The target is a DUF2147 domain-containing protein from Cytophagales, possibly a single domain of it: MLLLICSLFTYSLSPPAPQDIVGTWVNSEQNAHIEIYRDGDTYAGKIVWLKEPTNDQGEPWRDRNNPDESLQGRTIMGMPVLTGLRYDDGEYVDGTLYSAKQGGYADCDAELKSPDELELSISYSWLFSTTRTWTRL

The starting design is a 65-residue minibinder: DVKKFYEEIFEFAESLKDGIFNNPNFREFVREFEEEFKENIDLLSEEEIEELVEEIREVLFSDFI

Backbone model:
């Protein structure tokens, strides 16, 4: 029975295809939707929905904390937040995740835990890292 | 000594709150702190290590989606 269960479990758990990450995802806090798309040889993601799309003055939020002054005027709506994910043997590696609130770029890897569950590994270093879970819309 | 190590952790956390994330030396600063943290890990219990690492993670990553 154990060997049969292991055999069925292994047989039914195929690695994802490269394009399986493509689609629209809801972030962990459910306050943003991210559209992941193929960008050349890698995958990228852009903001396509925000729970709070405008500030107290009714104006779109802008990327004011970005370390690149030429990007500080762009709206957060539609901007890239995830870039450079490279498919490698069932995982997505060597990407970058951006936080507009922090103005910070972190290293990012991703893994599809299921067709509708994406786990992101976010790090500044080996010890200082964390995970986020996004769900497919 | 333990007191000095806690003072260094406090100073690291204060630097993060001052918004050094876009400083070009930020990644090196984090890496250097991590090396010092590892060198002094014997001064702390496993529980203390987990608590400090989680506090640092929260400061570093709470603003990521």

Below, a letter joined to a number, such as Y124, is always a target residue, while binder residues go by position. The site combines strand residues, including L97, A106, I122 and W134, with a loop carrying K101 and Q102 and another running from Y124 to F128. The binder meets it with its second and third helices, the loop around position 21, and its C-terminal tail.

The structures and all effects on binding are computed predictions, not measurements. Each candidate is compared with the working design, the best so far, and its mutations carry forward only if it scores higher.

Candidate 1 changes V to I at position 53 and F to N at position 64. The valine only grazes L127, while the tail phenylalanine lies against L97, Y98, S99, Q102, A106, I122 and Y124. It scores far below the working design, and no reliable bound arrangement emerges. A small amide probably cannot replace a ring on this largely nonpolar patch, though the other mutation may contribute.

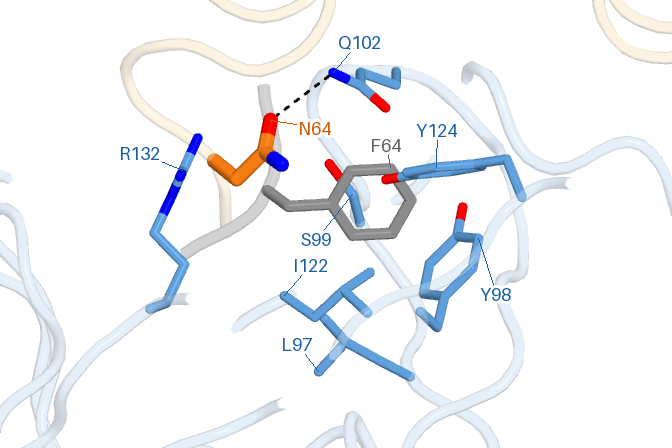
F to N at position 64 near L97, I122 and Y124, with the old side chain gray, the new one orange and target residues blue. In every panel, a dashed line is a polar contact in that particular model; the text counts only contacts that most of the models share.

Candidate 2 makes two mutations in helix 3, L to V at position 60 and F to L at position 61. Both original residues touch Y124 and F128, and the ring also covers I122, S123, S129 and T130. The pair is predicted to weaken binding greatly, leaving the binder's placement uncertain. Both replacements remain hydrophobic, so the likely problem is lost size and shape.

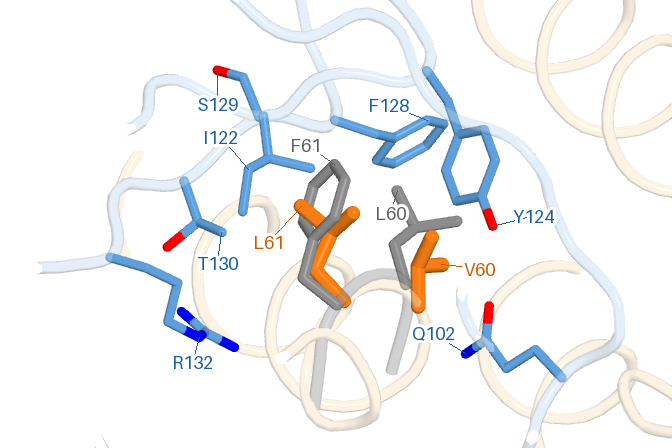
L to V at position 60 and F to L at position 61, with I122, Y124 and F128.

Candidate 3 combines N to G at position 22, which rests on P67, with F to L at position 64, on the patch around L97. This is expected to hurt. The glycine makes backbone hydrogen bonds with N65, Q102 and G103. The leucine bonds through its backbone to S99 but packs only against I122, which suggests it leaves much of the ring's space unfilled.

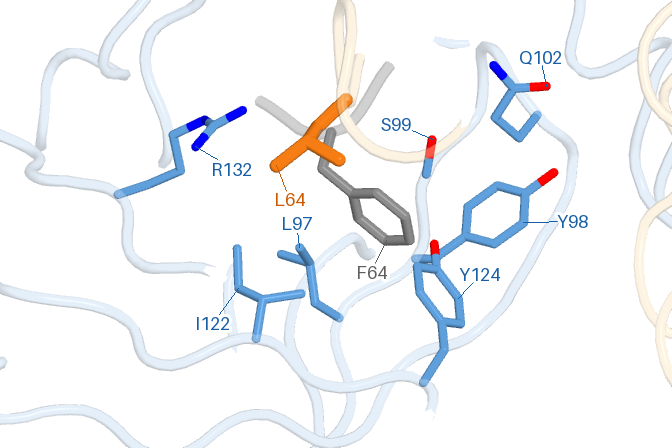
F to L at position 64 among L97, S99, I122 and Y124.

Candidate 4 has D to G at position 63 and F to I at position 64. The aspartate forms a salt bridge with K101 and a backbone hydrogen bond to S99, next to the ring's broad contact. The result scores below the working design. Glycine keeps only the S99 bond, and isoleucine reaches L97, I122 and R132. An aliphatic side chain again seems a partial substitute, though losing the charge may also cost something.

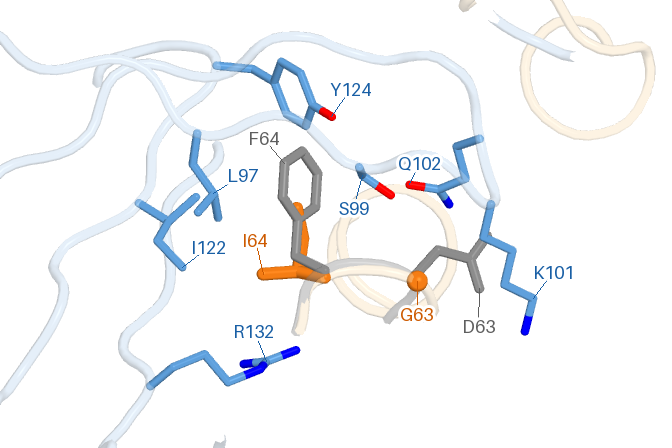
D to G at position 63 and F to I at position 64, near L97, K101 and I122.

In candidate 5, the mutations are E to D at position 34 and F to A at position 61. The glutamate hydrogen-bonds to S125 and the L127 backbone, and the ring spans the surface from I122 to T130. A large loss of binding is predicted, with no dependable model of the complex. Alanine presumably leaves a gap, and the shorter acid may not reach its partners.

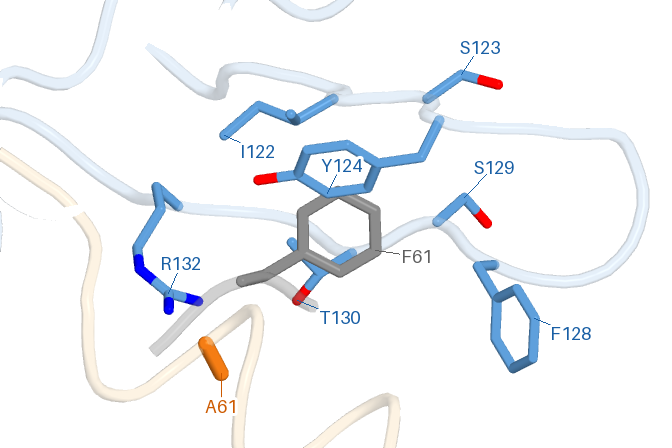
F to A at position 61, facing I122, Y124, F128 and T130.

Candidate 6 introduces R to H at position 27 and D to N at position 63. These residues form salt bridges with D107 and K101 respectively, and the arginine also lies on Y124. It scores far below the working design. Histidine still touches Y124 and bonds to the Y105 backbone, and asparagine stays against K101, but both salt bridges disappear. Charge pairing is a plausible explanation, although the two losses cannot be weighed separately.

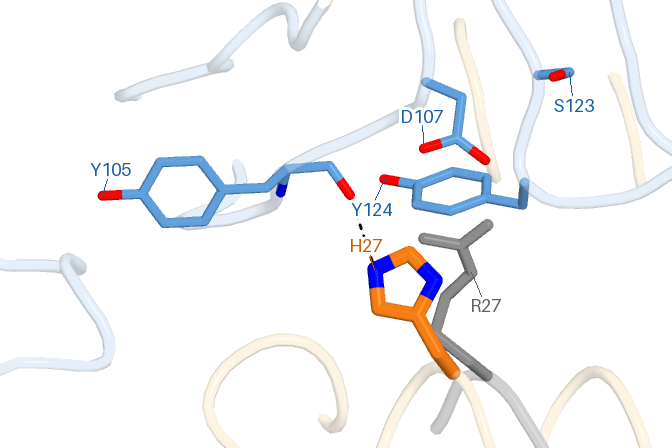
R to H at position 27 beside Y105, D107 and Y124.

Candidate 7 pairs E to R at position 34, the partner of S125 and L127, with F to Y at position 64, against L97 and I122. These are expected to hurt badly, and the binder finds no convincing placement. Arginine cannot accept hydrogen bonds as glutamate does, and tyrosine's hydroxyl may be awkward to bury. Either could be responsible.

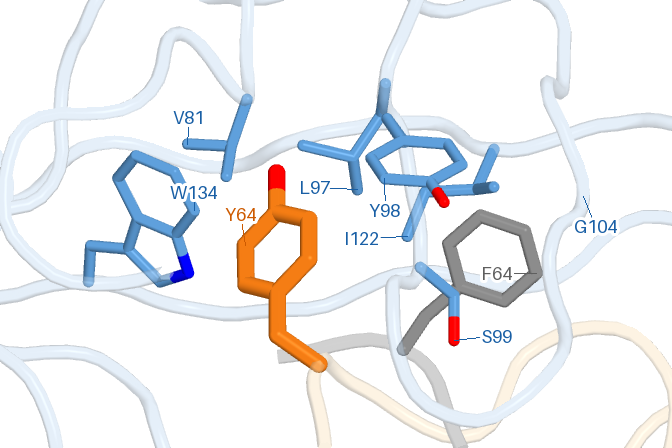
F to Y at position 64 near L97, Y98 and I122, with the variant laid onto the earlier design's pose.

Candidate 8 replaces three phenylalanines: F to Q at position 21, F to L at position 61 and F to Q at position 64. The first touches Q102, and the others share I122 and Y124. Predicted binding weakens sharply, and the docking is unresolved. So much aromatic surface goes at once that no single ring can be blamed.

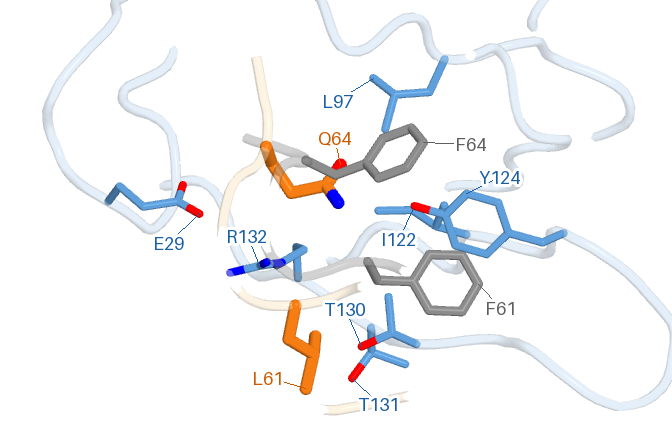
F to L at position 61 and F to Q at position 64, with L97, I122, Y124 and R132.

Candidate 9 brings N to K at position 22, R to N at position 57 and L to M at position 60. The asparagine touches P67, the arginine bonds to the backbone of L127 and S129, and the leucine lies on Y124 and F128. It scores above the working design and replaces it, with all three mutations kept.

The lysine now rests on N65. The new asparagine retains the S129 bond and packs against F128, while methionine keeps leucine's partners, including a backbone bond to Q102. Elsewhere, position 21 gains contact with Y124 and position 53 settles onto L127. A closer fit around this loop may explain the gain, but the credit belongs to the set.

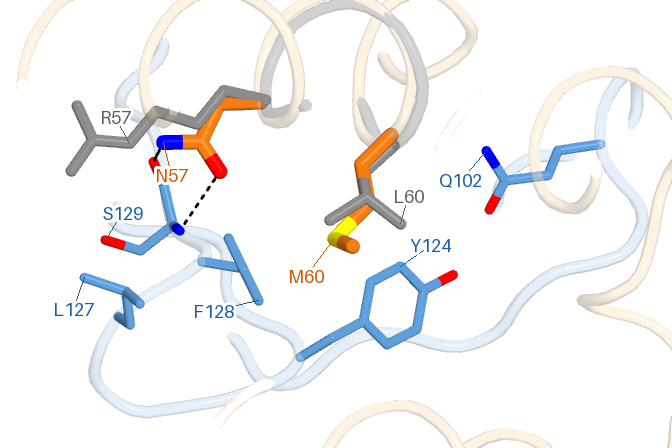
R to N at position 57 and L to M at position 60, beside Y124, F128 and S129.

Candidate 10 carries F to L at position 26, V to R at position 53 and D to W at position 63, whose original residues touch Y124, L127 and K101 respectively. Together they are predicted to weaken binding substantially. Leucine hardly reaches Y124, arginine bonds to S129 and the W126 backbone, and tryptophan lies on K101 and Q102. The new contacts apparently do not repay the lost packing and salt bridge.

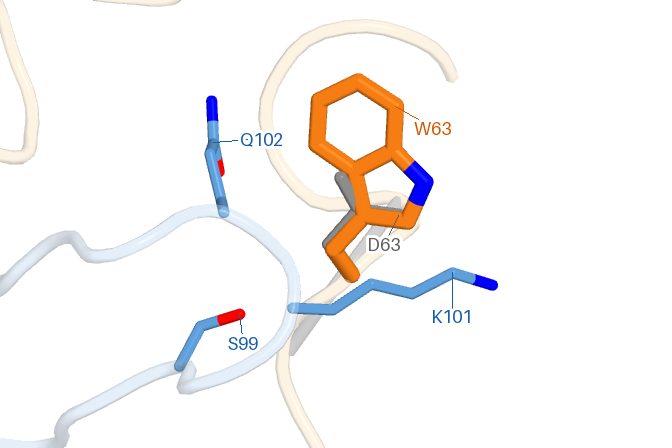
D to W at position 63, with S99, K101 and Q102.

Candidate 11 alters helix 2 with E to K at position 34 and K to F at position 38. The glutamate hydrogen-bonds along S125 to L127, and the lysine lies against W126. This scores far below the working design. Neither replacement holds a lasting contact with the target. Reversing the charge probably breaks the hydrogen bonds to the loop, and the added ring does not stack on W126.

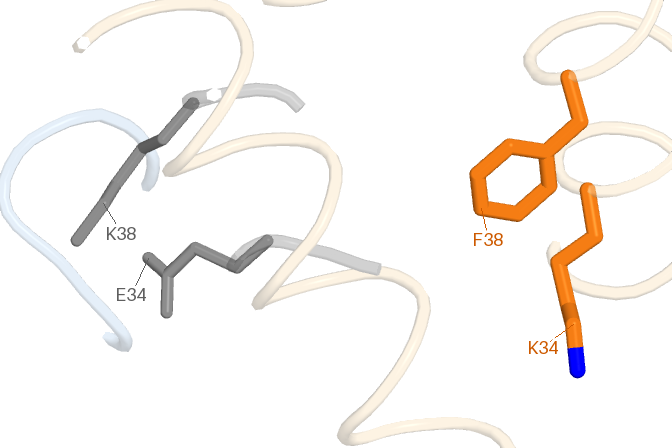
E to K at position 34 and K to F at position 38, with the old binder laid onto the new pose and no target residue near enough to draw.

Candidate 12 tries K to W at position 38, on W126, and M to I at position 60, on Y124 and F128. The combination is expected to hurt considerably. Both new residues keep the same partners, though position 34 loses a hydrogen bond to W126 and position 64 a backbone bond to R132. The contacts explain little here; β-branched isoleucine may suit the helix less well than methionine.

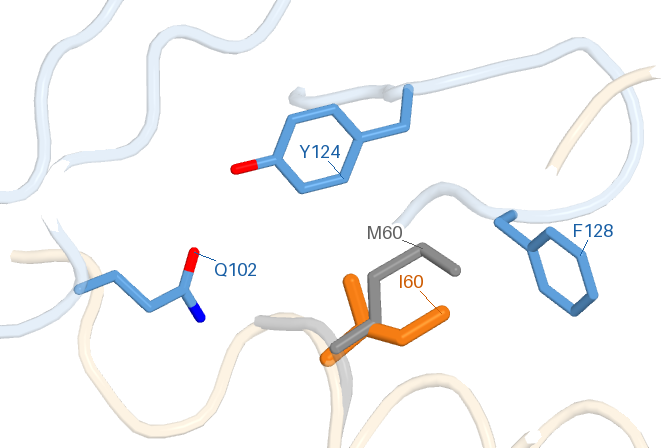
M to I at position 60 next to Q102, Y124 and F128.

Candidate 13 contains K to Y at position 22, V to Y at position 30 and F to W at position 61. The lysine touches N65, the valine F128, and the phenylalanine the surface around I122 and F128. The prediction is for much weaker binding. Tryptophan adds A106 and the tyrosine at position 22 adds Q102, but position 30 loses contact and the whole binder shifts, parting position 26 from Y124. The extra bulk may prevent the original fit.

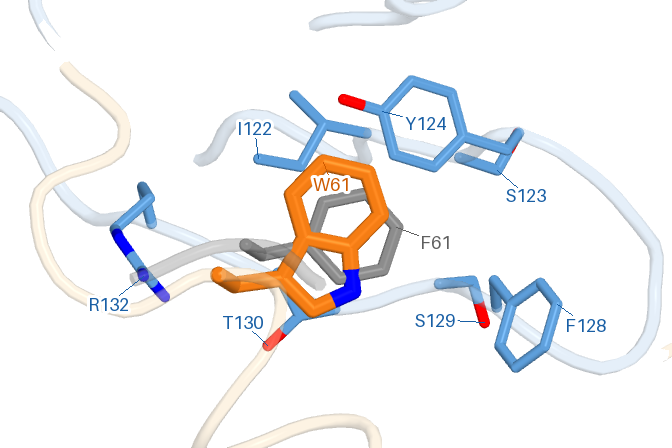
F to W at position 61 against I122, Y124, F128 and T130.

Candidate 14 makes K to N at position 22, restoring the starting residue in place of the lysine on N65, and R to V at position 27. The arginine here engages D107, Y124 and the Y105 backbone. It scores well below the working design, a large drop. Asparagine merely brushes Q102, and valine makes no lasting contact. As with histidine earlier, the missing D107 salt bridge is a likely cost, though not an isolated one.

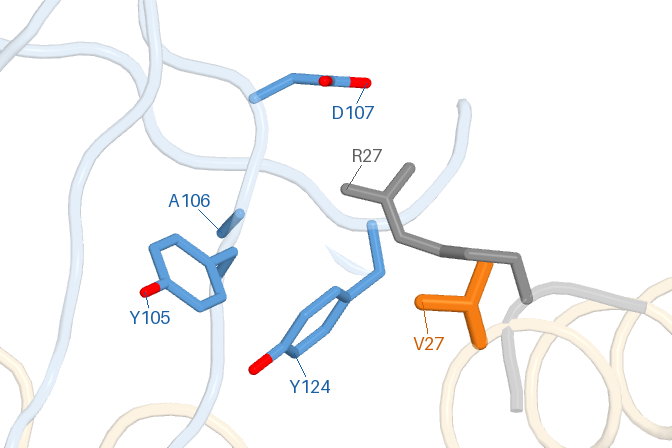
R to V at position 27 near Y105, D107 and Y124.

In candidate 15, I to A at position 56 accompanies D to K at position 63. The isoleucine packs against F128, and the aspartate pairs with K101. These mutations are predicted to weaken binding markedly. Alanine scarcely reaches F128, and lysine keeps the S99 backbone bond while placing a positive charge beside K101. Poorer packing and repulsion could both contribute.

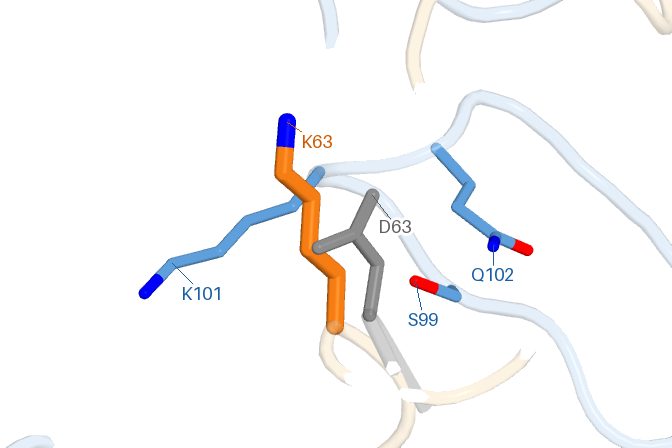
D to K at position 63 alongside S99, K101 and Q102.

Candidate 16 exchanges F to L at position 33, which contacts F128, and F to S at position 64, which covers the patch around L97 and I122. It scores far below the working design, without a trustworthy bound structure. Serine is probably too small and polar for that patch, and leucine may cover F128 less well.

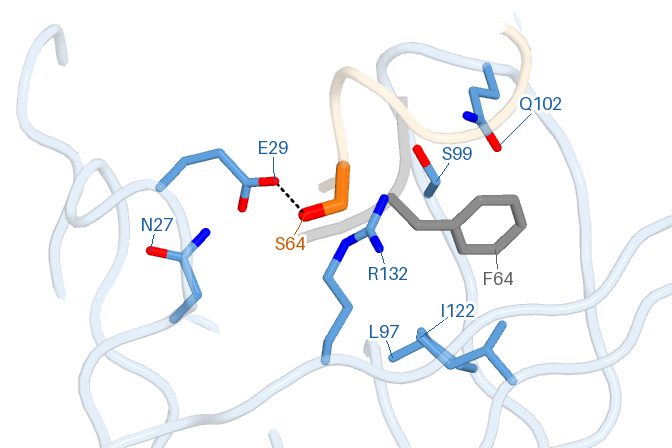
F to S at position 64, with L97, S99, Q102 and I122.

Candidate 17 has N to D at position 23, in the loop before helix 2, and V to I at position 59, in helix 3. Neither original residue is in steady contact with the target. The pair is expected to help, and both mutations enter the working design. The new residues make no steady contact either, so the interface offers no explanation. They might stabilize the binder's own shape.

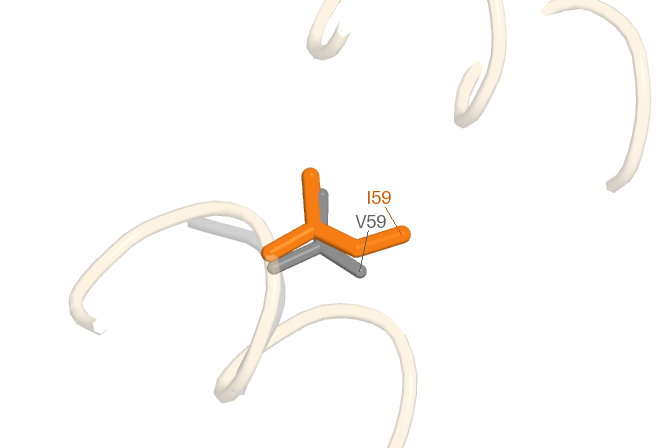
V to I at position 59, with no target residue near enough to draw.

Candidate 18 combines K to E at position 3, V to A at position 53 and M to L at position 60. The lysine has no regular target partner, the valine touches L127, and the methionine lies on Y124 and F128. Binding is predicted to weaken greatly. Glutamate makes no contact and leucine keeps methionine's partners, while alanine loses L127. That lost packing is the most visible suspect.

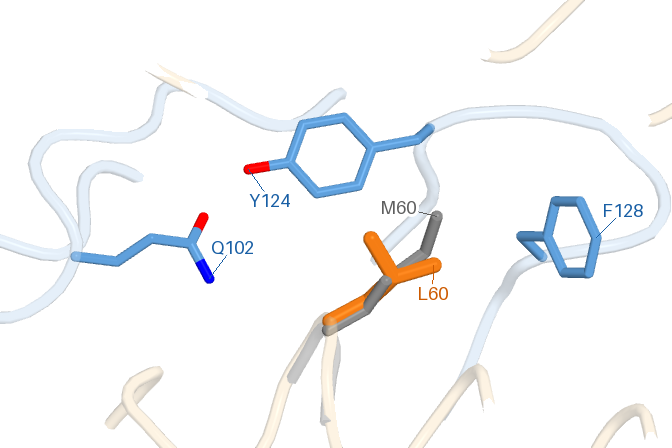
M to L at position 60 beside Q102, Y124 and F128.

Candidate 19 pairs V to A at position 53, against L127, with S to D at position 62, which lightly touches E29 and R132. This scores far below the working design. Alanine again loses L127, and aspartate stays marginal, forming no salt bridge with R132. Two large losses sharing the alanine suggest that the valine matters, although an acid near E29 could also be unfavorable.

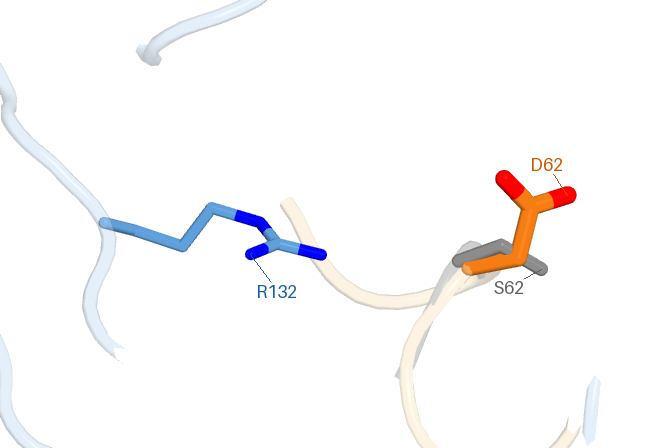
S to D at position 62 near R132.

The best design overall is candidate 17, which scores far above the start and has a confidently predicted interface. It carries N to K at position 22, N to D at position 23, R to N at position 57, V to I at position 59 and L to M at position 60.

Its sequence is: DVKKFYEEIFEFAESLKDGIFKDPNFREFVREFEEEFKENIDLLSEEEIEELVEEINEIMFSDFI

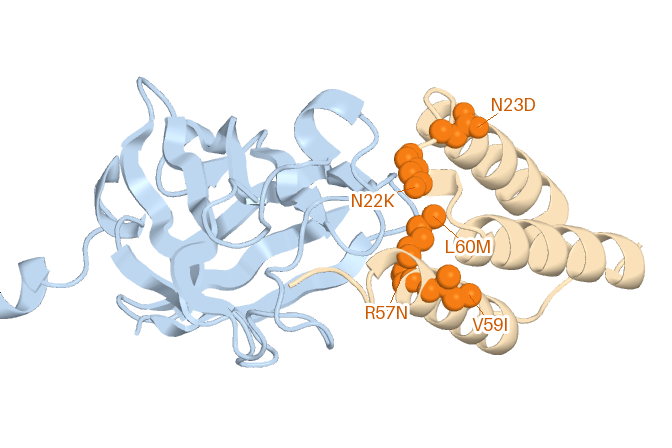
The final complex, with the target pale blue, the binder pale orange and side chains that differ from the start as orange spheres.

The predictions favor phenylalanine at positions 61 and 64, covering the surface around L97, I122, Y124 and F128, with isoleucine at position 65 reaching I34, V81 and W134. They also favor hydrophobic side chains around the target's protruding Y124 to F128 loop: rings at positions 21, 26, 33 and 37, valine at 30 and 53, isoleucine at 56 and methionine at 60.

Among polar residues, the preferred arrangement has arginine at position 27 for D107, glutamate at 34 for S125 and the L127 backbone, and aspartate at 63 near K101, although that last salt bridge is not seen in the final model. Lysines at positions 22 and 38 rest on N65 and W126, and asparagine at 57 bonds to the S129 backbone.

The predictions argue against replacing the rings at positions 61 and 64, trimming side chains that touch L127 or F128, crowding the interface with larger aromatics, and removing or reversing the charges at positions 27, 34 and 63. Because every candidate changes several residues, these preferences rest on recurring patterns and modelled contacts, with no mutation tested alone.